# Reading the interface of an N-acetyltransferase minibinder

The target is an N-acetyltransferase: MIRKYQKSDLDALMQIWLEGNLDAHDFIDPSYWHDNYELVKKELPNAQLYVDEEEGEIAGFVGMQGDYIAGIFVKRDYRCRGIGEKLIDFLKLRHDKLQLSVYEKNEAAISFYQNRGFKLVKKEIDQETGVADCLMEWDAYKLCLGIYNKYFFTMD

The starting minibinder is: MDKKKFEKLFDELLEVLVKKAKEDGDEEMLAIIDEYEYLAKKTKEEDGNYEAYPVQFYIIKDLPEQVHKSKNDEGKKILKKIMKLLQ

Backbone model:
């Protein structure tokens, strides 16, 4: 069941955040995530947070800044059970546009978002790290217009 | 985009779709309308800041195909007005 964040969740969310970044981003030095842990822990409660709780356990969460997905994370033991999609669908029912950034080398995440209607908007290379970062967007208006045109454009 | 005009046209569309679906026994259209009502109710219960517009947008993506299959001319006309509003 998806619910709003509670202060008691913070330690569990931070463990999921660290685990997820270390698992997904092996092309980045693990010390980067460890060095940023305390900063993220301080700032995470300031985001709009939704938590997926399964049988009394936090299975995943999403952090929002307006229409921007600051991060979406699924606990390791709960991966490949549709929780990421469940969180995305929850957001699609509350937003008409969603944006996020994902490292180009995280091919699994890019594929996950593309399969759920996100499209690449922009790619930039961070000169300091050398890592390309992709801005992706889901737009309900463009999706609906595209579907409409598929079925009605030739009948106008 | 004028959200109030969109919501009004969406309500008109649903009325036209329900009427013809019941007359024709169109279970597929009725299932889409039932999904909308379920999602709207669930989202409203889960979120104190419920707005109809995102849920209506989520459902409307399924309607062009079904309106086309059902040959609902009045439904097609209203859907076309909605899509012009979104341009």
């Amino acid at each position: 069941m998806i619910r709003k964040y509670q202060k008691s969740d913070l330690d569990a969310l931070m463990q999921i955040w660290l685990e997820g970044n270390l698992d997904a981003h092996d092309f980045i030095d693990p010390s980067y995530w460890h060095d940023n842990y305390e900063l993220v822990k301080k700032e995470l409660p300031n985001a709009q947070l939704y938590v997926d709780e399964e049988e009394g356990e936090i299975a995943g969460f999403v952090g929002m800044q307006g229409d921007y997905i600051a991060g979406i994370f699924v606990k390791r033991d709960y991966r490949c059970r549709g929780i990421g999609e469940k969180l995305i669908d929850f957001l699609k029912l509350r937003h008409d546009k969603l944006q996020l950034s994902v490292y180009e080398k995280n091919e699994a995440a890019i594929s996950f978002y593309q399969n759920r209607g996100f499209k690449l908007v922009k790619k930039e290379i961070d000169q300091e790290t050398g890592v390309a970062d992709c801005l992706m967007e889901w737009d309900a208006y463009k999706l609906c217009l595209g579907i409409y045109n598929k079925y009605f454009f030739t009948m106008d | 985009m004028d959200k109030k005009k969109f919501e009004k046209l969406f309500d008109e569309l649903l009325e036209v779709l329900v009427k013809k679906a019941k007359e024709d026994g169109d279970e597929e259209m009725l299932a889409i309308i039932d999904e909308y009502e379920y999602l709207a109710k669930k989202t409203k219960e889960e979120d104190g800041n419920y707005e109809a517009y995102p849920v209506q947008f989520y459902i409307i993506k399924d309607l062009p195909e079904q309106v086309h299959k059902s040959k609902n001319d009045e439904g097609k006309k209203i859907l076309k007005k909605i899509m012009k509003l979104l341009q």

All structures and binding outcomes here are in silico predictions from a model's assessment of the interface, not measurements.

## The surface around the target's Y148

Trial 1. What happens when M83V puts a short, branched side chain into the binder's fourth helix?

Result: The mutation is predicted to be harmful, so the starting design remains the incumbent, the best design so far. The binder's M83 rests against the target's C144 and Y148, whereas the valine variant cannot be placed reliably on the target. Valine may lack the reach to cover that surface, and it generally suits a helix less well than methionine.

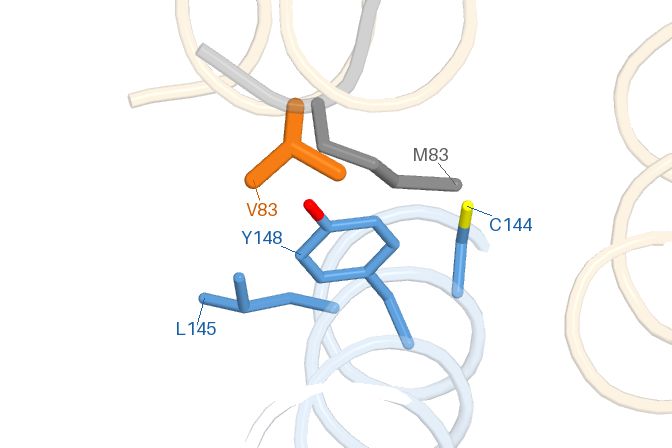
M83V beside the target's C144, L145 and Y148, with the old side chain in gray, the new one in orange and target residues in blue. In every panel, a dashed line is a polar contact in that particular model; the discussion ignores those that don't recur across predictions.

Trial 2. How does the binder respond to P64I, which trades a proline in its third helix for isoleucine?

Result: The variant scores below the incumbent and is dropped. The binder's P64 nestles among the target's I147, Y148, Y151 and F152. Isoleucine looks chemically suited to such nonpolar company, but the modelled complex is too uncertain for its contacts to explain the loss.

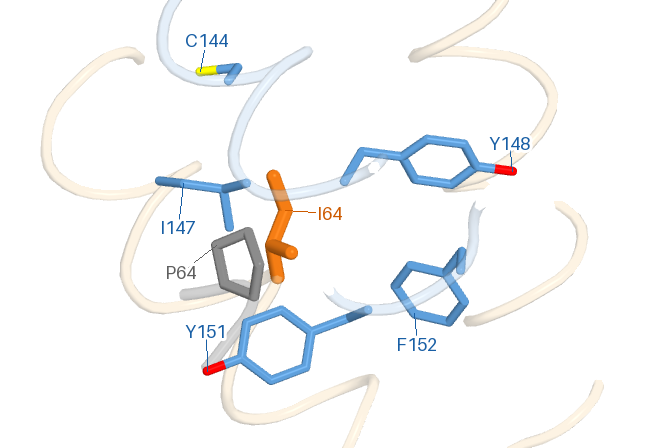
P64I with the target's C144, I147, Y148, Y151 and F152.

## Polar contacts at the target's R94 and Y151

Trial 3. What follows from pairing E46V, in the binder's second helix, with K80R, in its fourth?

Result: Together they are predicted to destabilize the complex, and neither is kept. The binder's E46 forms a salt bridge with the target's R94, while its K80 only grazes the target's Y148 and D156. No dependable binding geometry emerges for the variant. Valine cannot form a salt bridge, which makes E46V a natural suspect, but the trial does not separate the two mutations.

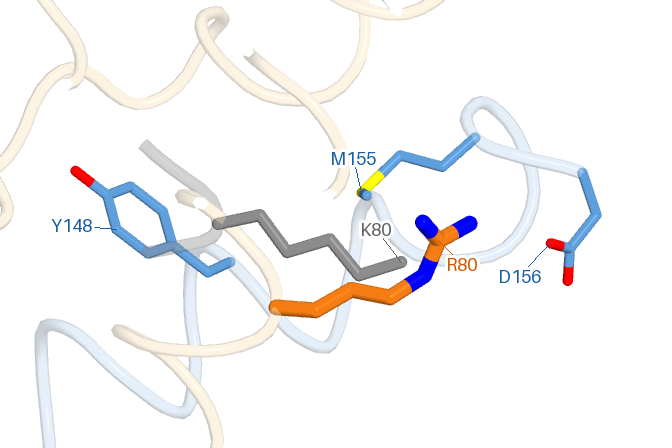
K80R near the target's Y148, M155 and D156.

Trial 4. What does E65N do, as it replaces an acid in the binder's third helix with a shorter, neutral amide?

Result: E65N scores below the incumbent, so glutamate stays. The binder's E65 both lies against the target's Y151 and hydrogen bonds to it. With asparagine, the binder's placement becomes uncertain. The lost charge, the lost length or both could be responsible.

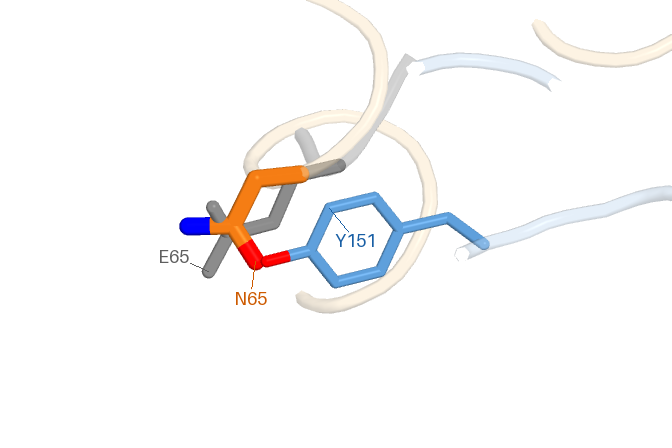
E65N and the target's Y151.

Trial 5. And what of E65D, which shortens the same side chain but keeps its charge?

Result: This too is predicted to be harmful and is set aside. Again there is no trustworthy structure in which to look for the contact with the target's Y151. Since both shorter replacements lose, charged or not, the position probably depends on glutamate's reach.

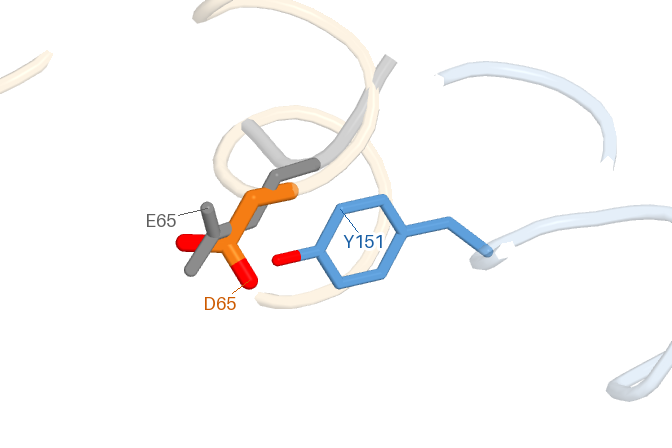
E65D and the target's Y151.

Trial 6. How does the design fare with D47Q, in the loop after the binder's second helix?

Result: The mutation is predicted to destabilize the complex, and the incumbent stands. The binder's D47 joins E46 in forming salt bridges to the target's R94. Glutamine can hydrogen bond but offers arginine no opposite charge. That may contribute, though the variant settles into no clear binding mode that would let us check.

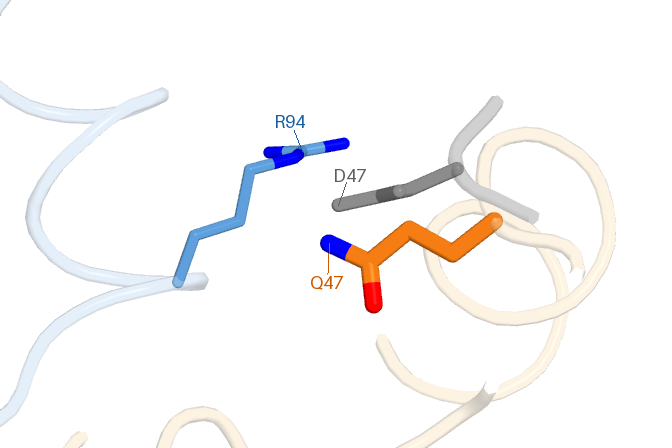
D47Q, overlaid on the earlier design's pose, with the target's R94.

## The target's helical face, from A140 toward F152

Trial 7. What comes of I60L, which exchanges one isomer for another in the binder's third helix?

Result: The variant scores far above the incumbent and takes its place. Both side chains sit against the target's C144, and the binder's P64 actually loses contact with the target's Y151 and F152, so the contacts alone do not explain the gain. Leucine branches farther from the backbone and generally favors helices more than isoleucine, which may let this helix seat better.

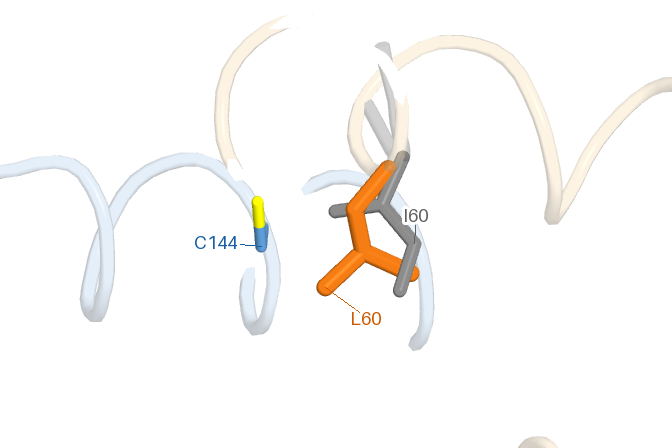
I60L and the target's C144.

Trial 8. With L60 carried forward, what is the effect of P64M and H68I, a turn apart on the binder's third helix?

Result: The pair is predicted to be harmful and is discarded. The binder's M64 keeps proline's contacts with the target's I147 and Y148 and adds C144. At binder position 68, isoleucine still meets the target's Y151 but exchanges F152 for M155. The binder's V67, K76 and L79 also come away from F152. Uncovering that aromatic ring may cost more than the new contacts return, although neither mutation can be blamed individually.

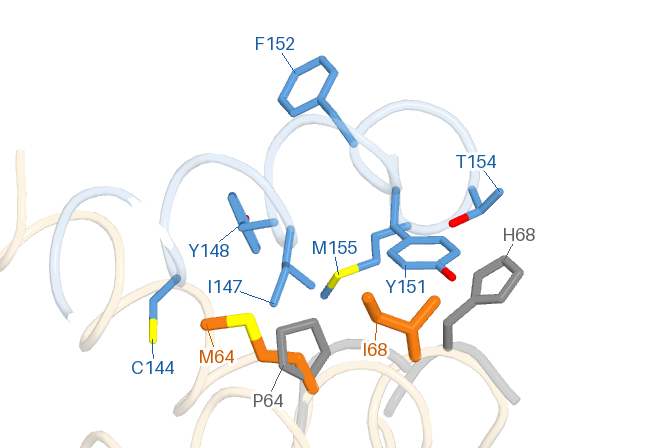
P64M and H68I among the target's C144, I147, Y148, Y151, F152 and M155.

Trial 9. Where does L79V, a smaller nonpolar residue in the binder's fourth helix, leave the design?

Result: It scores far below the incumbent, and leucine is retained. The binder's L79 spans the target's Y148 and F152, while the valine variant yields no convincing complex. Valine is plausibly too short to fill the space beside those rings, and its branching close to the backbone may also weaken the helix.

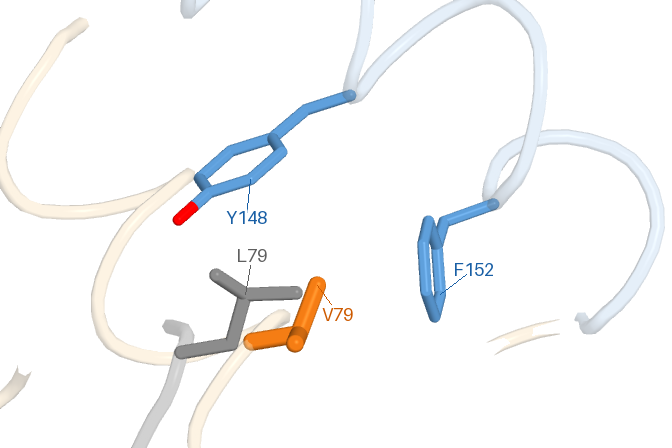
L79V with the target's Y148 and F152.

Trial 10. What happens when F57L and P64I enter the binder's third helix together?

Result: The combination is predicted to stabilize the complex and becomes the incumbent. The binder's F57 touches the target's A140 and Y141, whereas L57 keeps only A140. The binder's I64 retains the target's I147 and Y148 and adds C144 and F152. Elsewhere, the binder's V55 meets the target's L93, and its L79 parts from the target's F152.

Broader nonpolar coverage by I64 is a tempting explanation, yet P64I alone scores below the starting design in trial 2. Here it has L57 and L60 as neighbors. Either those neighbors change how isoleucine fits, or F57L supplies the gain, and these variants cannot tell us which.

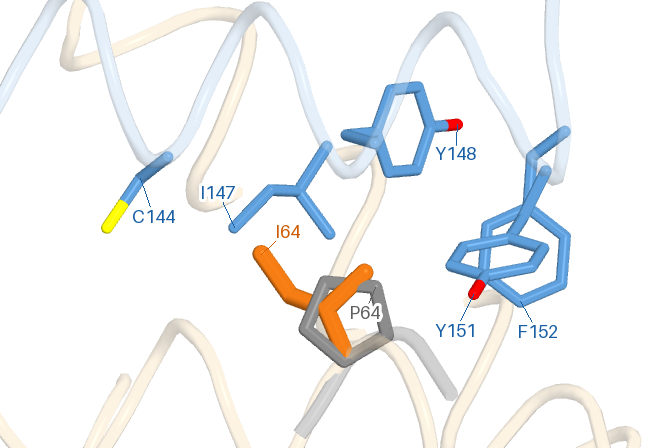
P64I surrounded by the target's C144, I147, Y148, Y151 and F152.

## The binder's loop and tail

Trial 11. Back in the binder's loop, what does D47N do by removing the charge while preserving the size?

Result: D47N is predicted to be harmless, with no clear advantage, so aspartate stays. The binder's D47 leans on the target's R94 and forms a salt bridge with it, while N47 only brushes the target's K4 and R94. The binder's L79 also regains the target's F152.

This salt bridge therefore seems dispensable here, and charge alone is a doubtful explanation for trial 6. Glutamine's extra length may matter, or the starting design may simply be less tolerant of change.

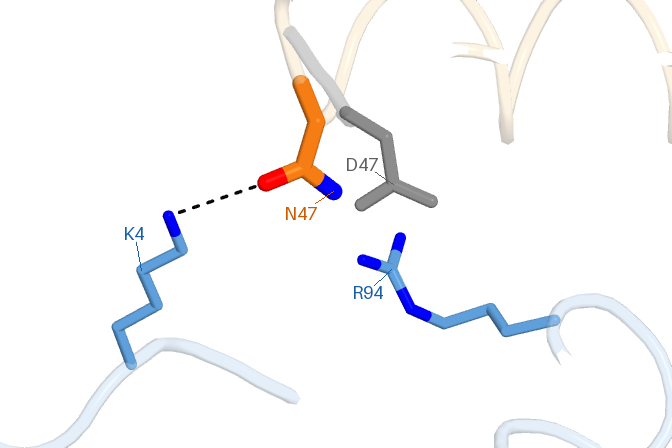
D47N near the target's K4 and R94.

Trial 12. What is the effect of Q87H, at the binder's C-terminus?

Result: The variant scores about level with the incumbent and is not adopted. The binder's Q87 has no consistent partner on the target, and histidine makes only glancing contact with the target's Y141. The binder's M83 picks up Y141 as well, without evident benefit. Chain ends are often mobile, which may explain the indifference.

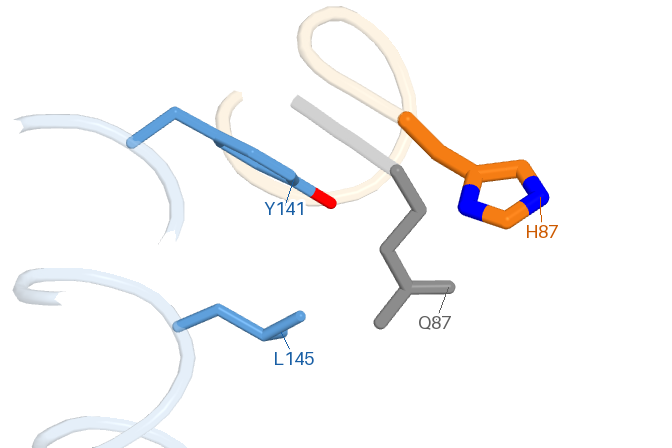
Q87H with the target's Y141 and L145.

## Along the binder's third helix

Trial 13. How does the design respond when K61P places a proline within the binder's third helix?

Result: The mutation is predicted to be helpful and joins the incumbent. The binder's K61 scarcely reaches the target's L143, C144 and I147, but P61 settles against all three, while the binder's I64 gives up C144. Proline usually disrupts helices because it lacks a backbone amide hydrogen. Here its compact, uncharged ring appears to suit a nonpolar patch well enough to outweigh any such cost.

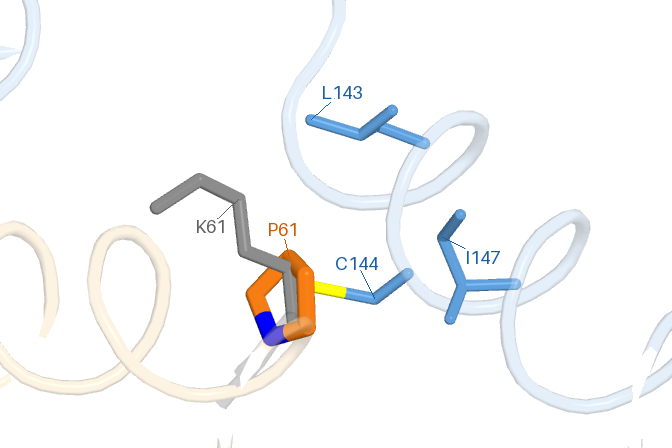
K61P beside the target's L143, C144 and I147.

Trial 14. What does L60F bring, with an aromatic ring next to that proline?

Result: L60F is predicted to destabilize the complex, so leucine remains. Both side chains contact the target's C144. With phenylalanine, the binder's I64 recovers C144, but its L86 loses the target's L145. The larger ring may shift how the helices sit. Since isoleucine also scores below leucine here, the position seems sensitive to shape.

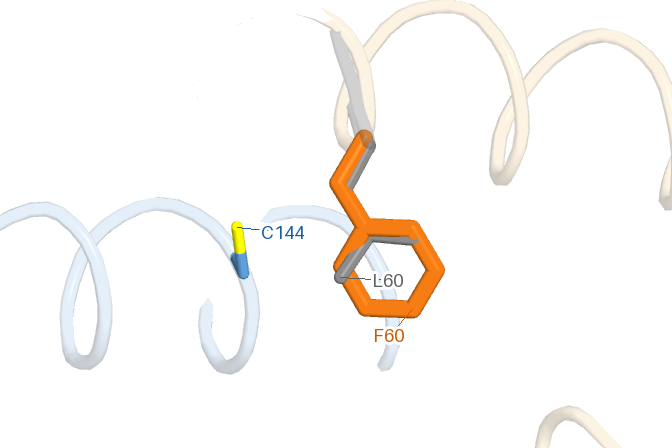
L60F and the target's C144.

Trial 15. What happens when Y53S swaps a large aromatic residue in the same binder helix for a small polar one?

Result: The change is predicted to be harmless, scoring about the same as the incumbent, which is kept. The binder's Y53 lies against the target's D96, and serine hardly reaches it. That contact apparently contributes little.

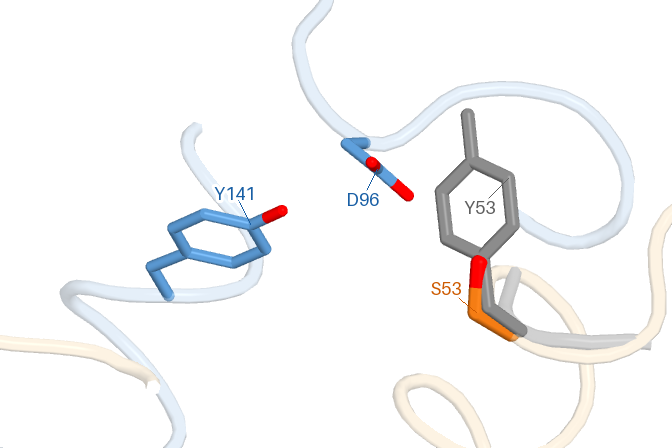
Y53S with the target's D96 and Y141.

## The interface as a whole

The best design carries F57L, I60L, K61P and P64I, scores far above the start and has a confidently predicted interface.

Its sequence is: MDKKKFEKLFDELLEVLVKKAKEDGDEEMLAIIDEYEYLAKKTKEEDGNYEAYPVQLYILPDLIEQVHKSKNDEGKKILKKIMKLLQ

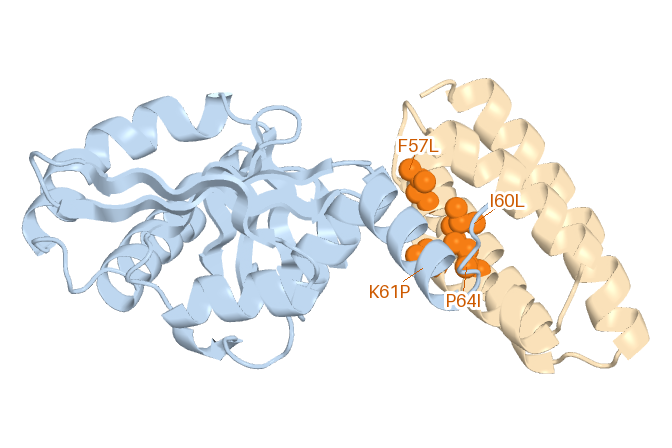
The final complex, with the target in pale blue, the binder in pale orange and side chains that differ from the start as orange spheres.

The predictions favor closely fitted nonpolar side chains along the target's surface from A140 to F152. On the binder's third helix, the clearest preference is leucine at 60, facing the target's C144, over either isoleucine or phenylalanine. Proline is favored over lysine at binder position 61, against the target's L143, C144 and I147. The binder's L57 and I64 are supported only as a pair, in the presence of L60. On its fourth helix, L79 and M83 supply nonpolar side chains long enough to reach the target's Y148.

Among polar contacts, the predictions favor glutamate at binder position 65 for its hydrogen bond to the target's Y151. Keeping the binder's E46 opposite the target's R94 is prudent, though its role is not isolated. The binder has more freedom at 47, 53 and 87, where asparagine, serine and histidine, respectively, are tolerated.

The predictions argue against valine at binder positions 79 or 83, shorter polar residues at 65 and, at least in the starting design, glutamine at 47. They also suggest caution with changes that, like P64M with H68I, pull the binder away from the target's F152.